# A Nanobody on an Acyl-CoA Synthetase: Its Contacts, Position by Position

The target is an acyl-CoA synthetase from Actinomycetes; the chain shown may be one domain of it.

Target sequence: MASREVEDAVYTHPDVAEVAVIGTPDDKWIEAITAVVVLREDAAGVTPDGLIAHVKERIAPFKVPKQVVFVDELPRNQSGKLLKRELRATL

Starting nanobody, numbered sequentially along the chain: DVQLVESGGGLVQPGGSLRLSCAASESLDSFRAMAWYRQGPGEQRELVAVILGESRTKYADSVKGRFTISRDNAKNMVYLLMSNLRPEDTAVYYCNRLFKGPWGQGTQVTVSS

In silico complex, binder last:
Amino acid sequence: MASREVEDAVYTHPDVAEVAVIGTPDDKWIEAITAVVVLREDAAGVTPDGLIAHVKERIAPFKVPKQVVFVDELPRNQSGKLLKRELRATL
Amino acid sequence: DVQLVESGGGLVQPGGSLRLSCAASESLDSFRAMAWYRQGPGEQRELVAVILGESRTKYADSVKGRFTISRDNAKNMVYLLMSNLRPEDTAVYYCNRLFKGPWGQGTQVTVSS
């Protein structure tokens, strides 16, 4: 999974404050691309499908997330490092 | 800023049930993911249940099939329905947005024979 490239594509959306891309279990695919997104506080009207459509215009089709999940904050340790294991375990 | 107040805890016998409530000071419509956590005596706080958006739920393996998280945005409430309680479920239970601190006072659940 090319998570940095997918994350960069998601970051091009003006309402995205933070993103983490992880693989999640899927019945059809061994792993489905999932973008976990924190929106800016002033964001309005942003939907998972709308963000997927935004990414589709900017990246190869097979790299487009199968789903987008919105959260209010991403899990980080005290040094600020993103804890993707915690995201995978929770989602 | 945002206040979340937990209630509904108490002393119950093993096999019993409780419904915990979490009242929000602001509209839940703006909160993307809500969670219940718990901390037992001498233990680290652990995630118990998550509700993503309106209805997508996830549970810790230790409570799966026994606990149900739900939200009622009209009442600004998040709930945790706990059934078939075990002594291991004894803890202070906290409600918050997923991955967010700081923590409120919580509500004590004690399961004792």

Everything below, structures and outcomes alike, was computed by a structure prediction model, and none of it has been tested in the laboratory.

## CDR1, CDR2 and the E73 contact

Trial 1 made two edits to the starting nanobody, F31R in CDR1 and K100T in CDR3. Predicted binding was essentially unchanged, so the start remained the best design so far. F31 had made only slight contact with target D72. R31 instead hydrogen-bonded to the backbone of target A43 and V46 and packed against F70. At position 100, a salt bridge from lysine to target E73 gave way to a hydrogen bond from threonine. Losing that charge pair may have offset what the arginine added, though the two effects were not separated here.

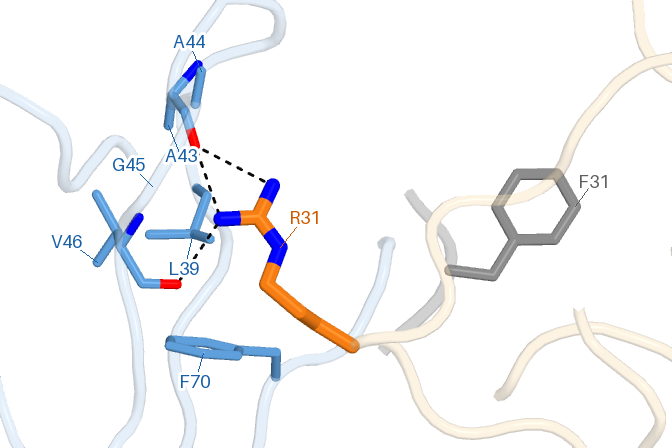
F31R, with the old binder laid onto the new pose: old side chain gray, new one orange, and target residues including A43, V46 and F70 blue. The close-ups each come from a single predicted structure, whose polar contacts are dashed; only those that persist from model to model count as bonds in the text.

Trial 2 paired L52F in CDR2 with K100T, again on the starting nanobody. The predicted strength hardly moved, and neither edit was kept. L52 had packed on target V69 and L91, and F52 covered the same two residues. T100 was left with only a faint contact to E73, in place of the lysine's salt bridge. Phenylalanine and leucine are both large and nonpolar, which probably explains why the CDR2 contact survived the swap.

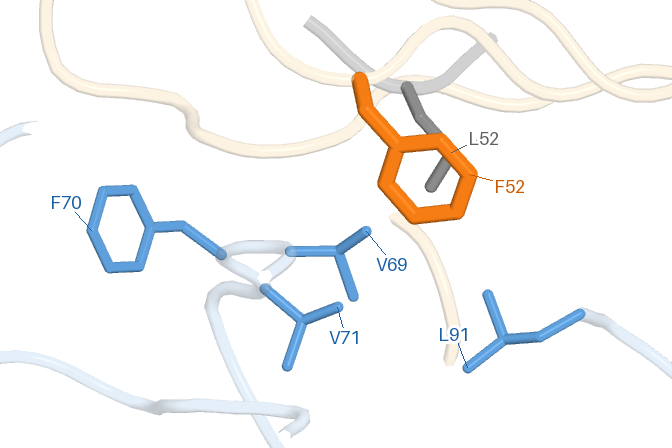
L52F beside target residues V69, F70, V71 and L91.

Trial 3 tested L52F alone. It too was expected to bind about as well as the starting nanobody, which stayed the best design so far. F52 again packed on target V69 and L91, just as L52 had. On its own, then, the added aromatic ring brought neither a new contact nor a predicted gain.

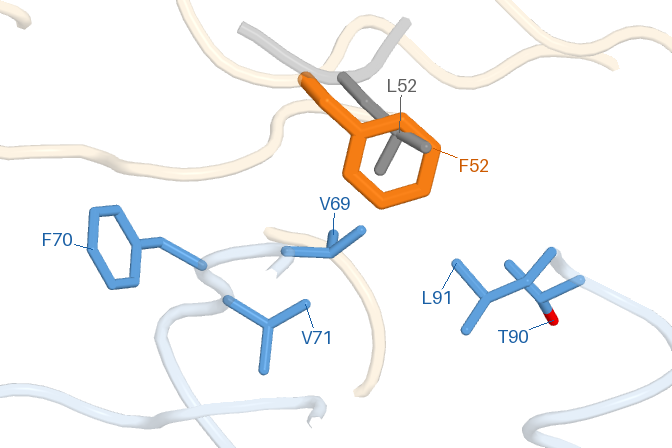
L52F with target residues V69, F70, V71, T90 and L91.

## Position 99 and its surroundings

Trial 4 combined A33L in CDR1 with F99I in CDR3. The pair was expected to be a far weaker binder and was dropped. In the starting nanobody, the backbone of A33 hydrogen-bonded to target D72, while F99 packed broadly on E73, P75, E86, L87 and T90. The model found no reliable placement for the variant, so its new contacts cannot be read. Isoleucine is nonpolar but smaller than phenylalanine and has no ring, which may have left this broad contact underfilled; A33L could also have contributed.

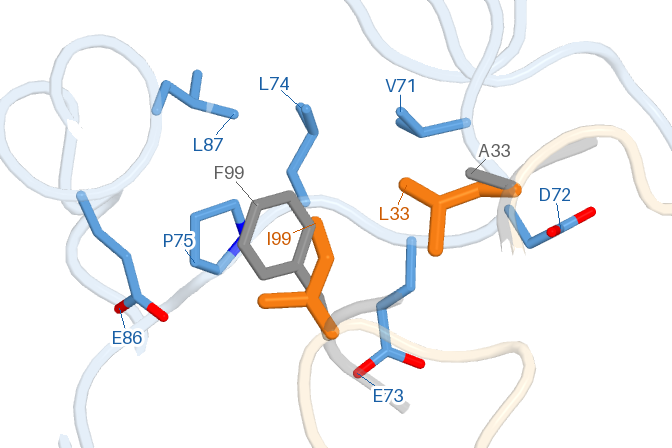
A33L and F99I, with the variant laid onto the earlier design's pose, near target residues D72, E73, P75, E86 and L87.

Trial 5 brought together K58Y in CDR2 and F99T in CDR3. Predicted binding was much weaker, and the starting nanobody was retained. K58 had hydrogen-bonded to the backbone of target L91, and F99 had made the same broad contact described above. Again the predicted pose was too uncertain to interpret. Threonine is small and polar, a likely poor replacement for a large aromatic side chain, but the share owed to K58Y is unknown.

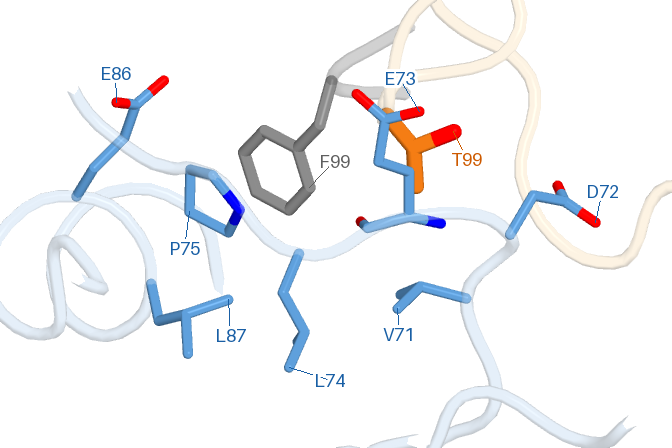
F99T, with the variant laid onto the earlier design's pose, near target residues E73, L74, P75, E86 and L87.

Trial 6 joined R32K in CDR1 to F99Y in CDR3. The outcome was a near tie with the starting nanobody, which was carried forward. K32 reproduced the contacts of R32: packing on target F70, V71 and D72, and a backbone hydrogen bond to D72. Y99 still packed on P75, L87 and T90 and gained a hydrogen bond to T90, but it no longer packed on E73 or E86. Both edits kept the general character of the original side chain, positive at 32 and aromatic at 99, which may be why so little changed.

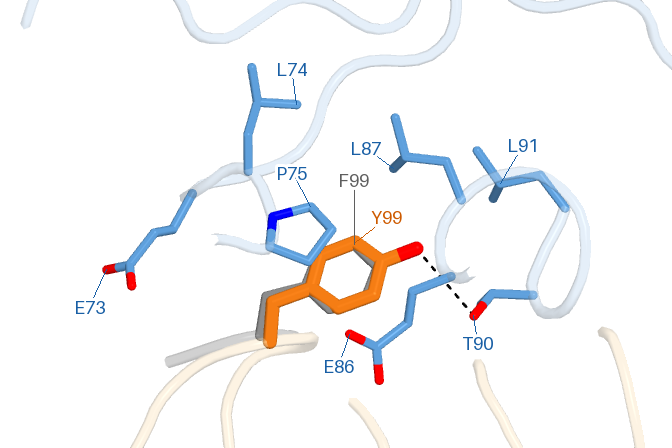
F99Y with target residues E73, P75, E86, L87 and T90.

Trial 7 placed S30D in CDR1 alongside F99R in CDR3. A large predicted loss followed, and neither edit was kept. S30 had only grazed target D72, whereas F99 had been a major contact. No dependable pose emerged for the variant. Arginine would bring a charge to a place where phenylalanine had packed on P75 and L87, a plausible reason for the loss, although S30D also put a negative charge near the negatively charged D72.

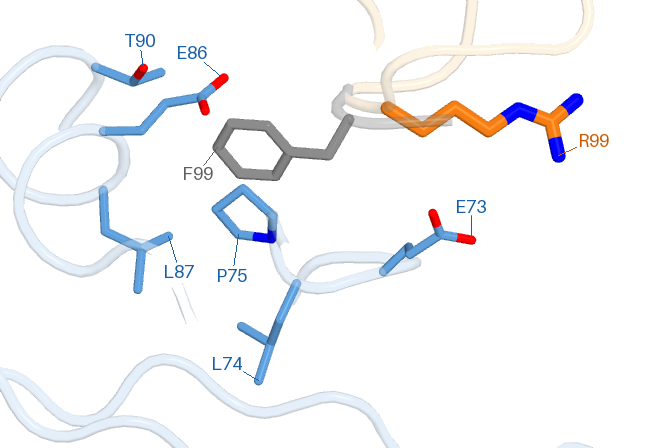
F99R, with the variant laid onto the earlier design's pose, near target residues E73, P75, E86, L87 and T90.

Trial 8 coupled F31L in CDR1 with L52R in CDR2. The variant was expected to bind far more weakly, leaving the starting nanobody in place. F31 had contributed little, while L52 had packed on target V69 and L91. The model could not settle on a pose. A charged arginine is probably a poor match for those two nonpolar residues, but the edits were not tested apart.

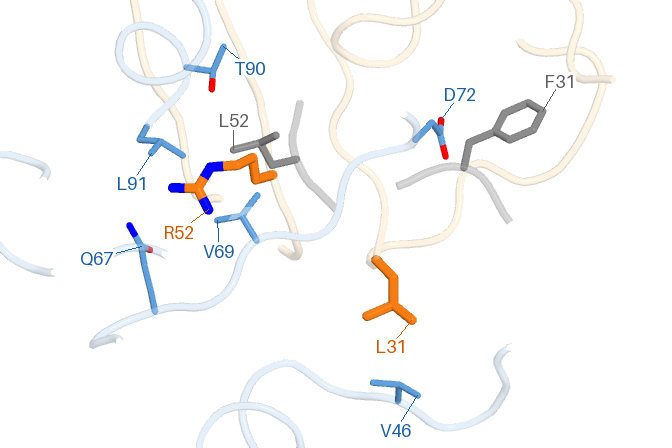
F31L and L52R near target residues V46, V69, D72 and L91.

Trial 9 introduced A33V in CDR1 and F99M in CDR3. Predicted binding fell sharply, and the best design so far did not change. The contacts at stake were the backbone hydrogen bond from A33 to target D72 and the wide packing of F99. With no trustworthy pose, their fate is unclear. Methionine is sizeable and nonpolar but lacks an aromatic ring, which may matter at 99; the bulk added at 33 is another possible cause.

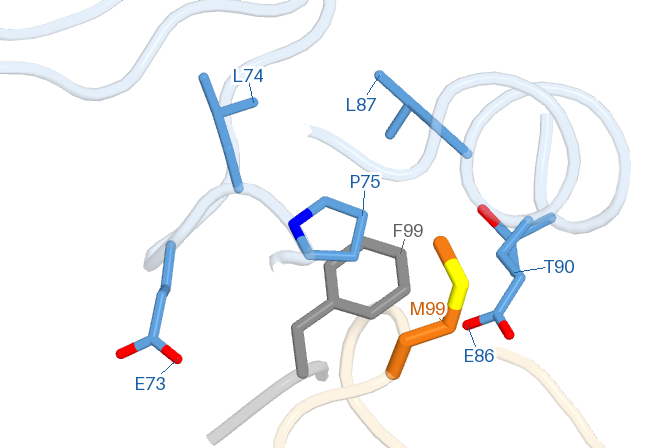
F99M near target residues E73, P75, E86, L87 and T90.

## Position 98 beside T90

Trial 10 changed a single CDR3 residue, L98T. It gave a plain predicted loss and was not adopted. L98 had packed on target T90; T98 made only slight contacts with V71, D72 and E73. The whole binder also shifted. F31 now packed on target T47, P48 and F70, while R32 lost its packing on F70 and V71 and its backbone hydrogen bond to D72. The smaller, more polar threonine may simply have held this spot less well than leucine.

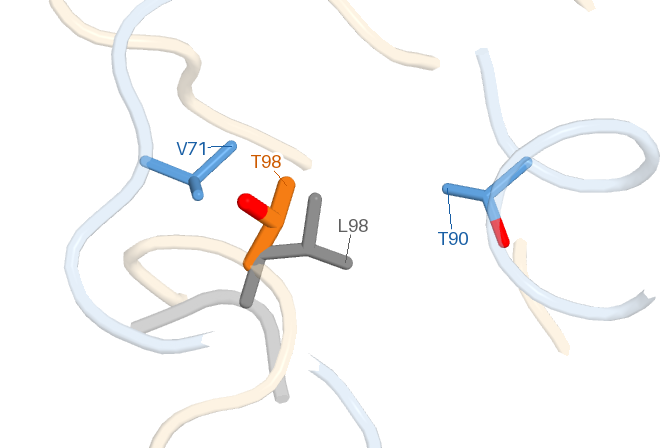
L98T with target residues V71 and T90.

## The CDR1 and CDR2 side of the interface

Trial 11 put F31R and L52F together on the starting nanobody. Predicted binding was stronger, and this double variant became the best design so far. R31 hydrogen-bonded to the backbone of target A43 and V46 and packed on L39 and F70, where F31 had done little. F52 kept the old packing on V69 and L91. Nearby, R32 formed a salt bridge with D72 and a hydrogen bond to the backbone of L39, and A33 paired backbone to backbone with F70. Since L52F alone had made no difference, the gain seems to depend on F31R, perhaps because arginine's long, polar side chain could reach those backbone groups.

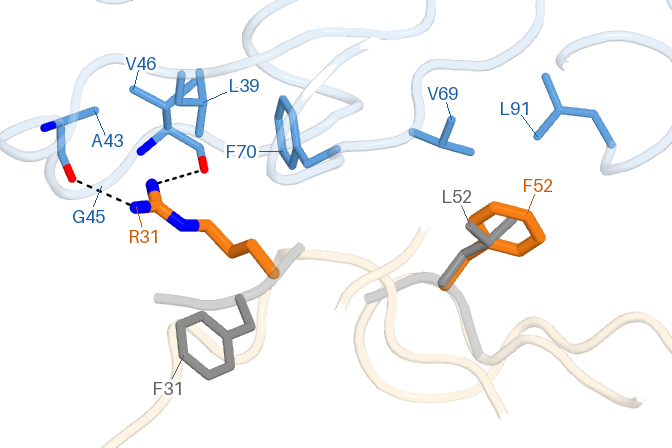
F31R and L52F, with the old binder laid onto the new pose, beside target residues A43, V46, V69, F70 and L91.

Trial 12 added R56L in CDR2 to that design. It was expected to be a stronger binder and was carried forward. R56 had hydrogen-bonded to target Q67; L56 packed on Q67 instead. Meanwhile K58 lost both its packing on L91 and its hydrogen bond to that residue's backbone. On paper the interface had given up contacts, so the listed changes do not explain the gain.

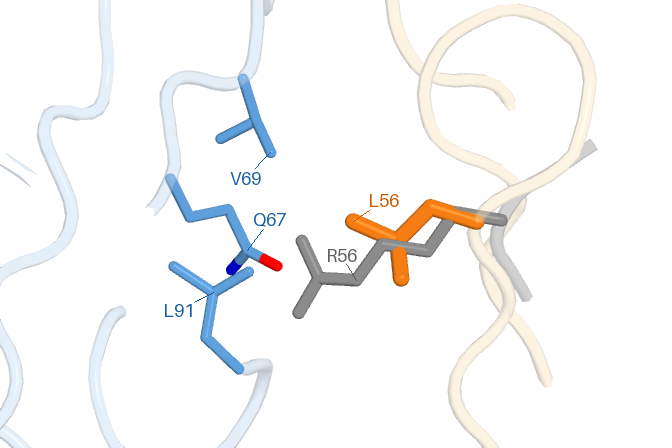
R56L with target residues Q67, V69 and L91.

## Where CDR1 meets CDR3

Trial 13 added R32M in CDR1 and F99W in CDR3. Predicted binding improved again, and both edits joined the best design so far. R32 had held target D72 through a salt bridge and the backbone of L39 through a hydrogen bond. M32 gave up both but packed on L39, F70, V71 and D72. W99 kept the phenylalanine's contacts with P75, E86, L87 and T90, added packing on V71 and L74, and hydrogen-bonded to E86. K58 also regained its contacts with L91. Tryptophan's larger aromatic surface probably helped, but the trial does not separate it from R32M.

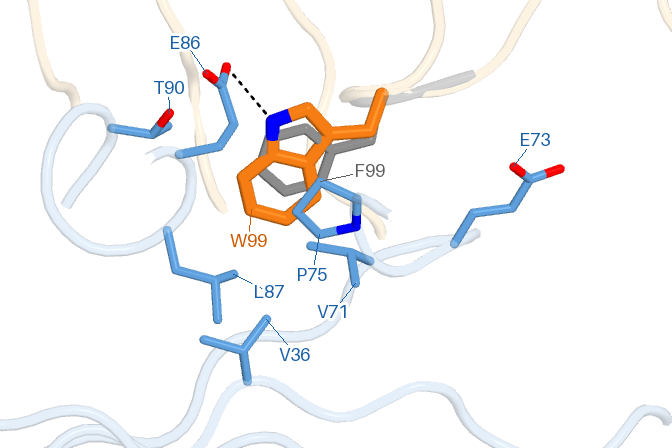
F99W with target residues V71, P75, E86, L87 and T90.

Trial 14 altered two CDR3 neighbors, R97K and W99P. The result was a large predicted loss, and the previous design was retained. R97 had packed on target D72, and W99 had made the broadest contact in the interface. No confident placement was found for the variant. Lysine keeps arginine's positive charge, whereas proline is much smaller than tryptophan and not aromatic, so W99P is the likelier cause, though this was not isolated.

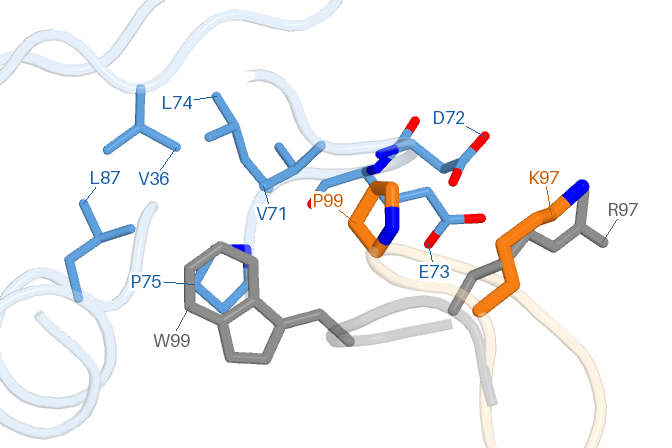
R97K and W99P, with the variant laid onto the earlier design's pose, near target residues V71, D72, L74, P75 and L87.

Trial 15 carried M32R in CDR1 and W99K in CDR3. This variant was expected to be a much weaker binder and went no further. R32 recovered the salt bridge with target D72 and the hydrogen bond to the backbone of L39. R97 also formed a salt bridge with D72, and the backbone of K100 hydrogen-bonded to E73. K99, however, packed only on D72 and E73, far less than W99 had covered. The added charged and polar contacts apparently did not make up for that lost packing.

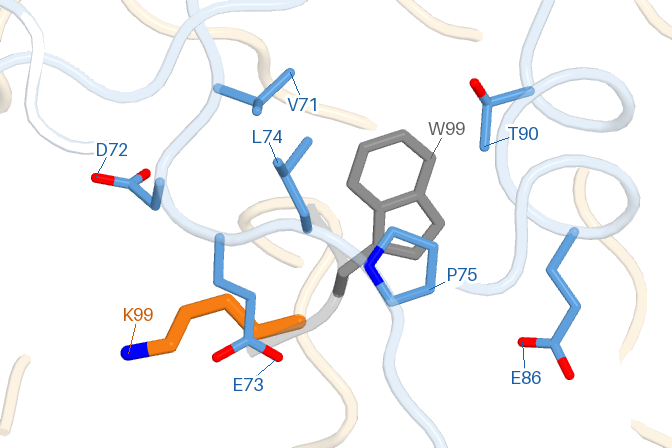
W99K with target residues D72, E73, L74, P75 and E86.

Trial 16 edited the other two residues of this CDR3 stretch, R97L and L98Y. Predicted binding was again far weaker, and the best design so far stood. L97 still packed on target D72. Y98 exchanged leucine's packing on T90 for a hydrogen bond to it and packed on V71. K100 gained a salt bridge with D72, but M32 lost its packing there, and W99 lost both V71 and its hydrogen bond to E86. The bulkier tyrosine may have disturbed its neighbors, although R97L changed at the same time.

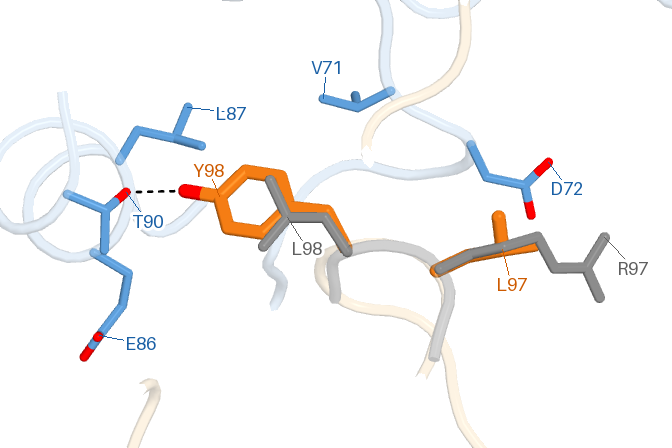
R97L and L98Y with target residues V71, D72, E86, L87 and T90.

## The CDR2 contact with L91

Trial 17 made one edit, K58R in CDR2. Predicted binding was practically level with the best design so far, which was left as it was. K58 had packed on target L91 and hydrogen-bonded to its backbone; R58 kept the hydrogen bond but not the packing. Both side chains are long and positively charged, which may be why the exchange mattered so little.

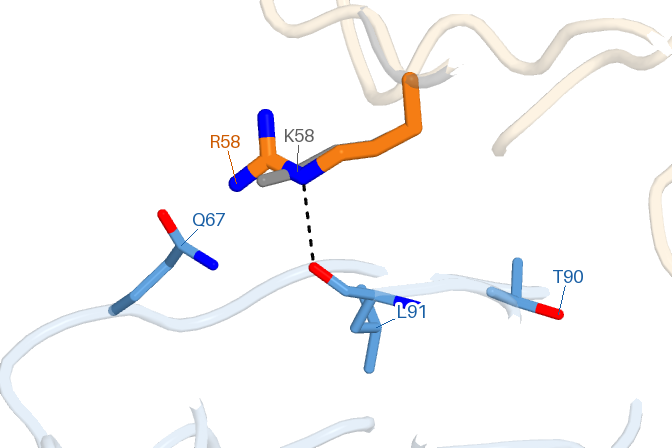
K58R with target residues Q67, T90 and L91.

## The best design and what the target favors

The overall best was the design reached in trial 13, which carries F31R, R32M, L52F, R56L and F99W. It is predicted to bind far more strongly than the starting nanobody.

Best design: DVQLVESGGGLVQPGGSLRLSCAASESLDSRMAMAWYRQGPGEQRELVAVIFGESLTKYADSVKGRFTISRDNAKNMVYLLMSNLRPEDTAVYYCNRLWKGPWGQGTQVTVSS

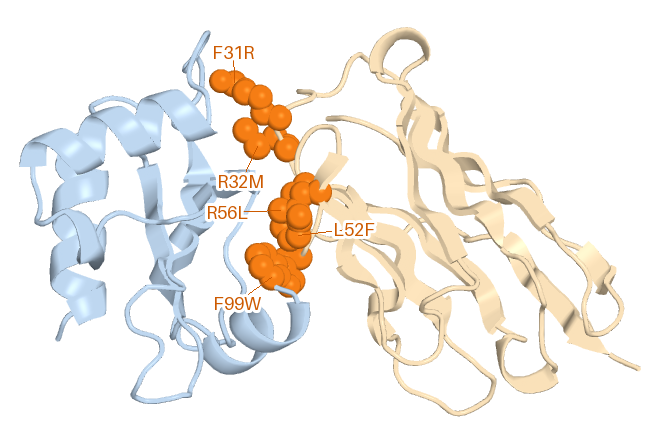
The whole final complex, with the target pale blue, the binder pale orange, and the side chains that differ from the start shown as orange spheres.

The predictions favor, above all, a large aromatic side chain at binder position 99, facing target P75, E86, L87 and T90. Phenylalanine and tyrosine served about equally well, and tryptophan appeared in the strongest design. Every variant with isoleucine, threonine, methionine, arginine, lysine or proline there fell far behind, though each carried a second edit. Next to it, position 98 favors leucine against T90: threonine alone weakened predicted binding, and tyrosine did badly alongside R97L.

In CDR1, position 31 favors arginine, which can reach the backbone of A43 and V46, though its benefit showed only beside L52F. Position 32 tolerated lysine and did well as methionine, always with a change at 99. Larger side chains at 33 are best avoided for now, since both examples failed, but each came with a poor choice at 99.

In CDR2, position 52 favors a large nonpolar side chain against V69 and L91, and a charge there looks risky. Leucine at 56 gave a predicted gain on its own, for reasons the contacts leave open. At 58, lysine and arginine were interchangeable. Position 100 tolerated the loss of its charge, so its salt bridge with E73 appears useful but not essential. Overall, the predictions favor broad aromatic and nonpolar packing at the center of the site, with long polar side chains reaching the backbone at its edges, and they warn against trading that packing for extra charge.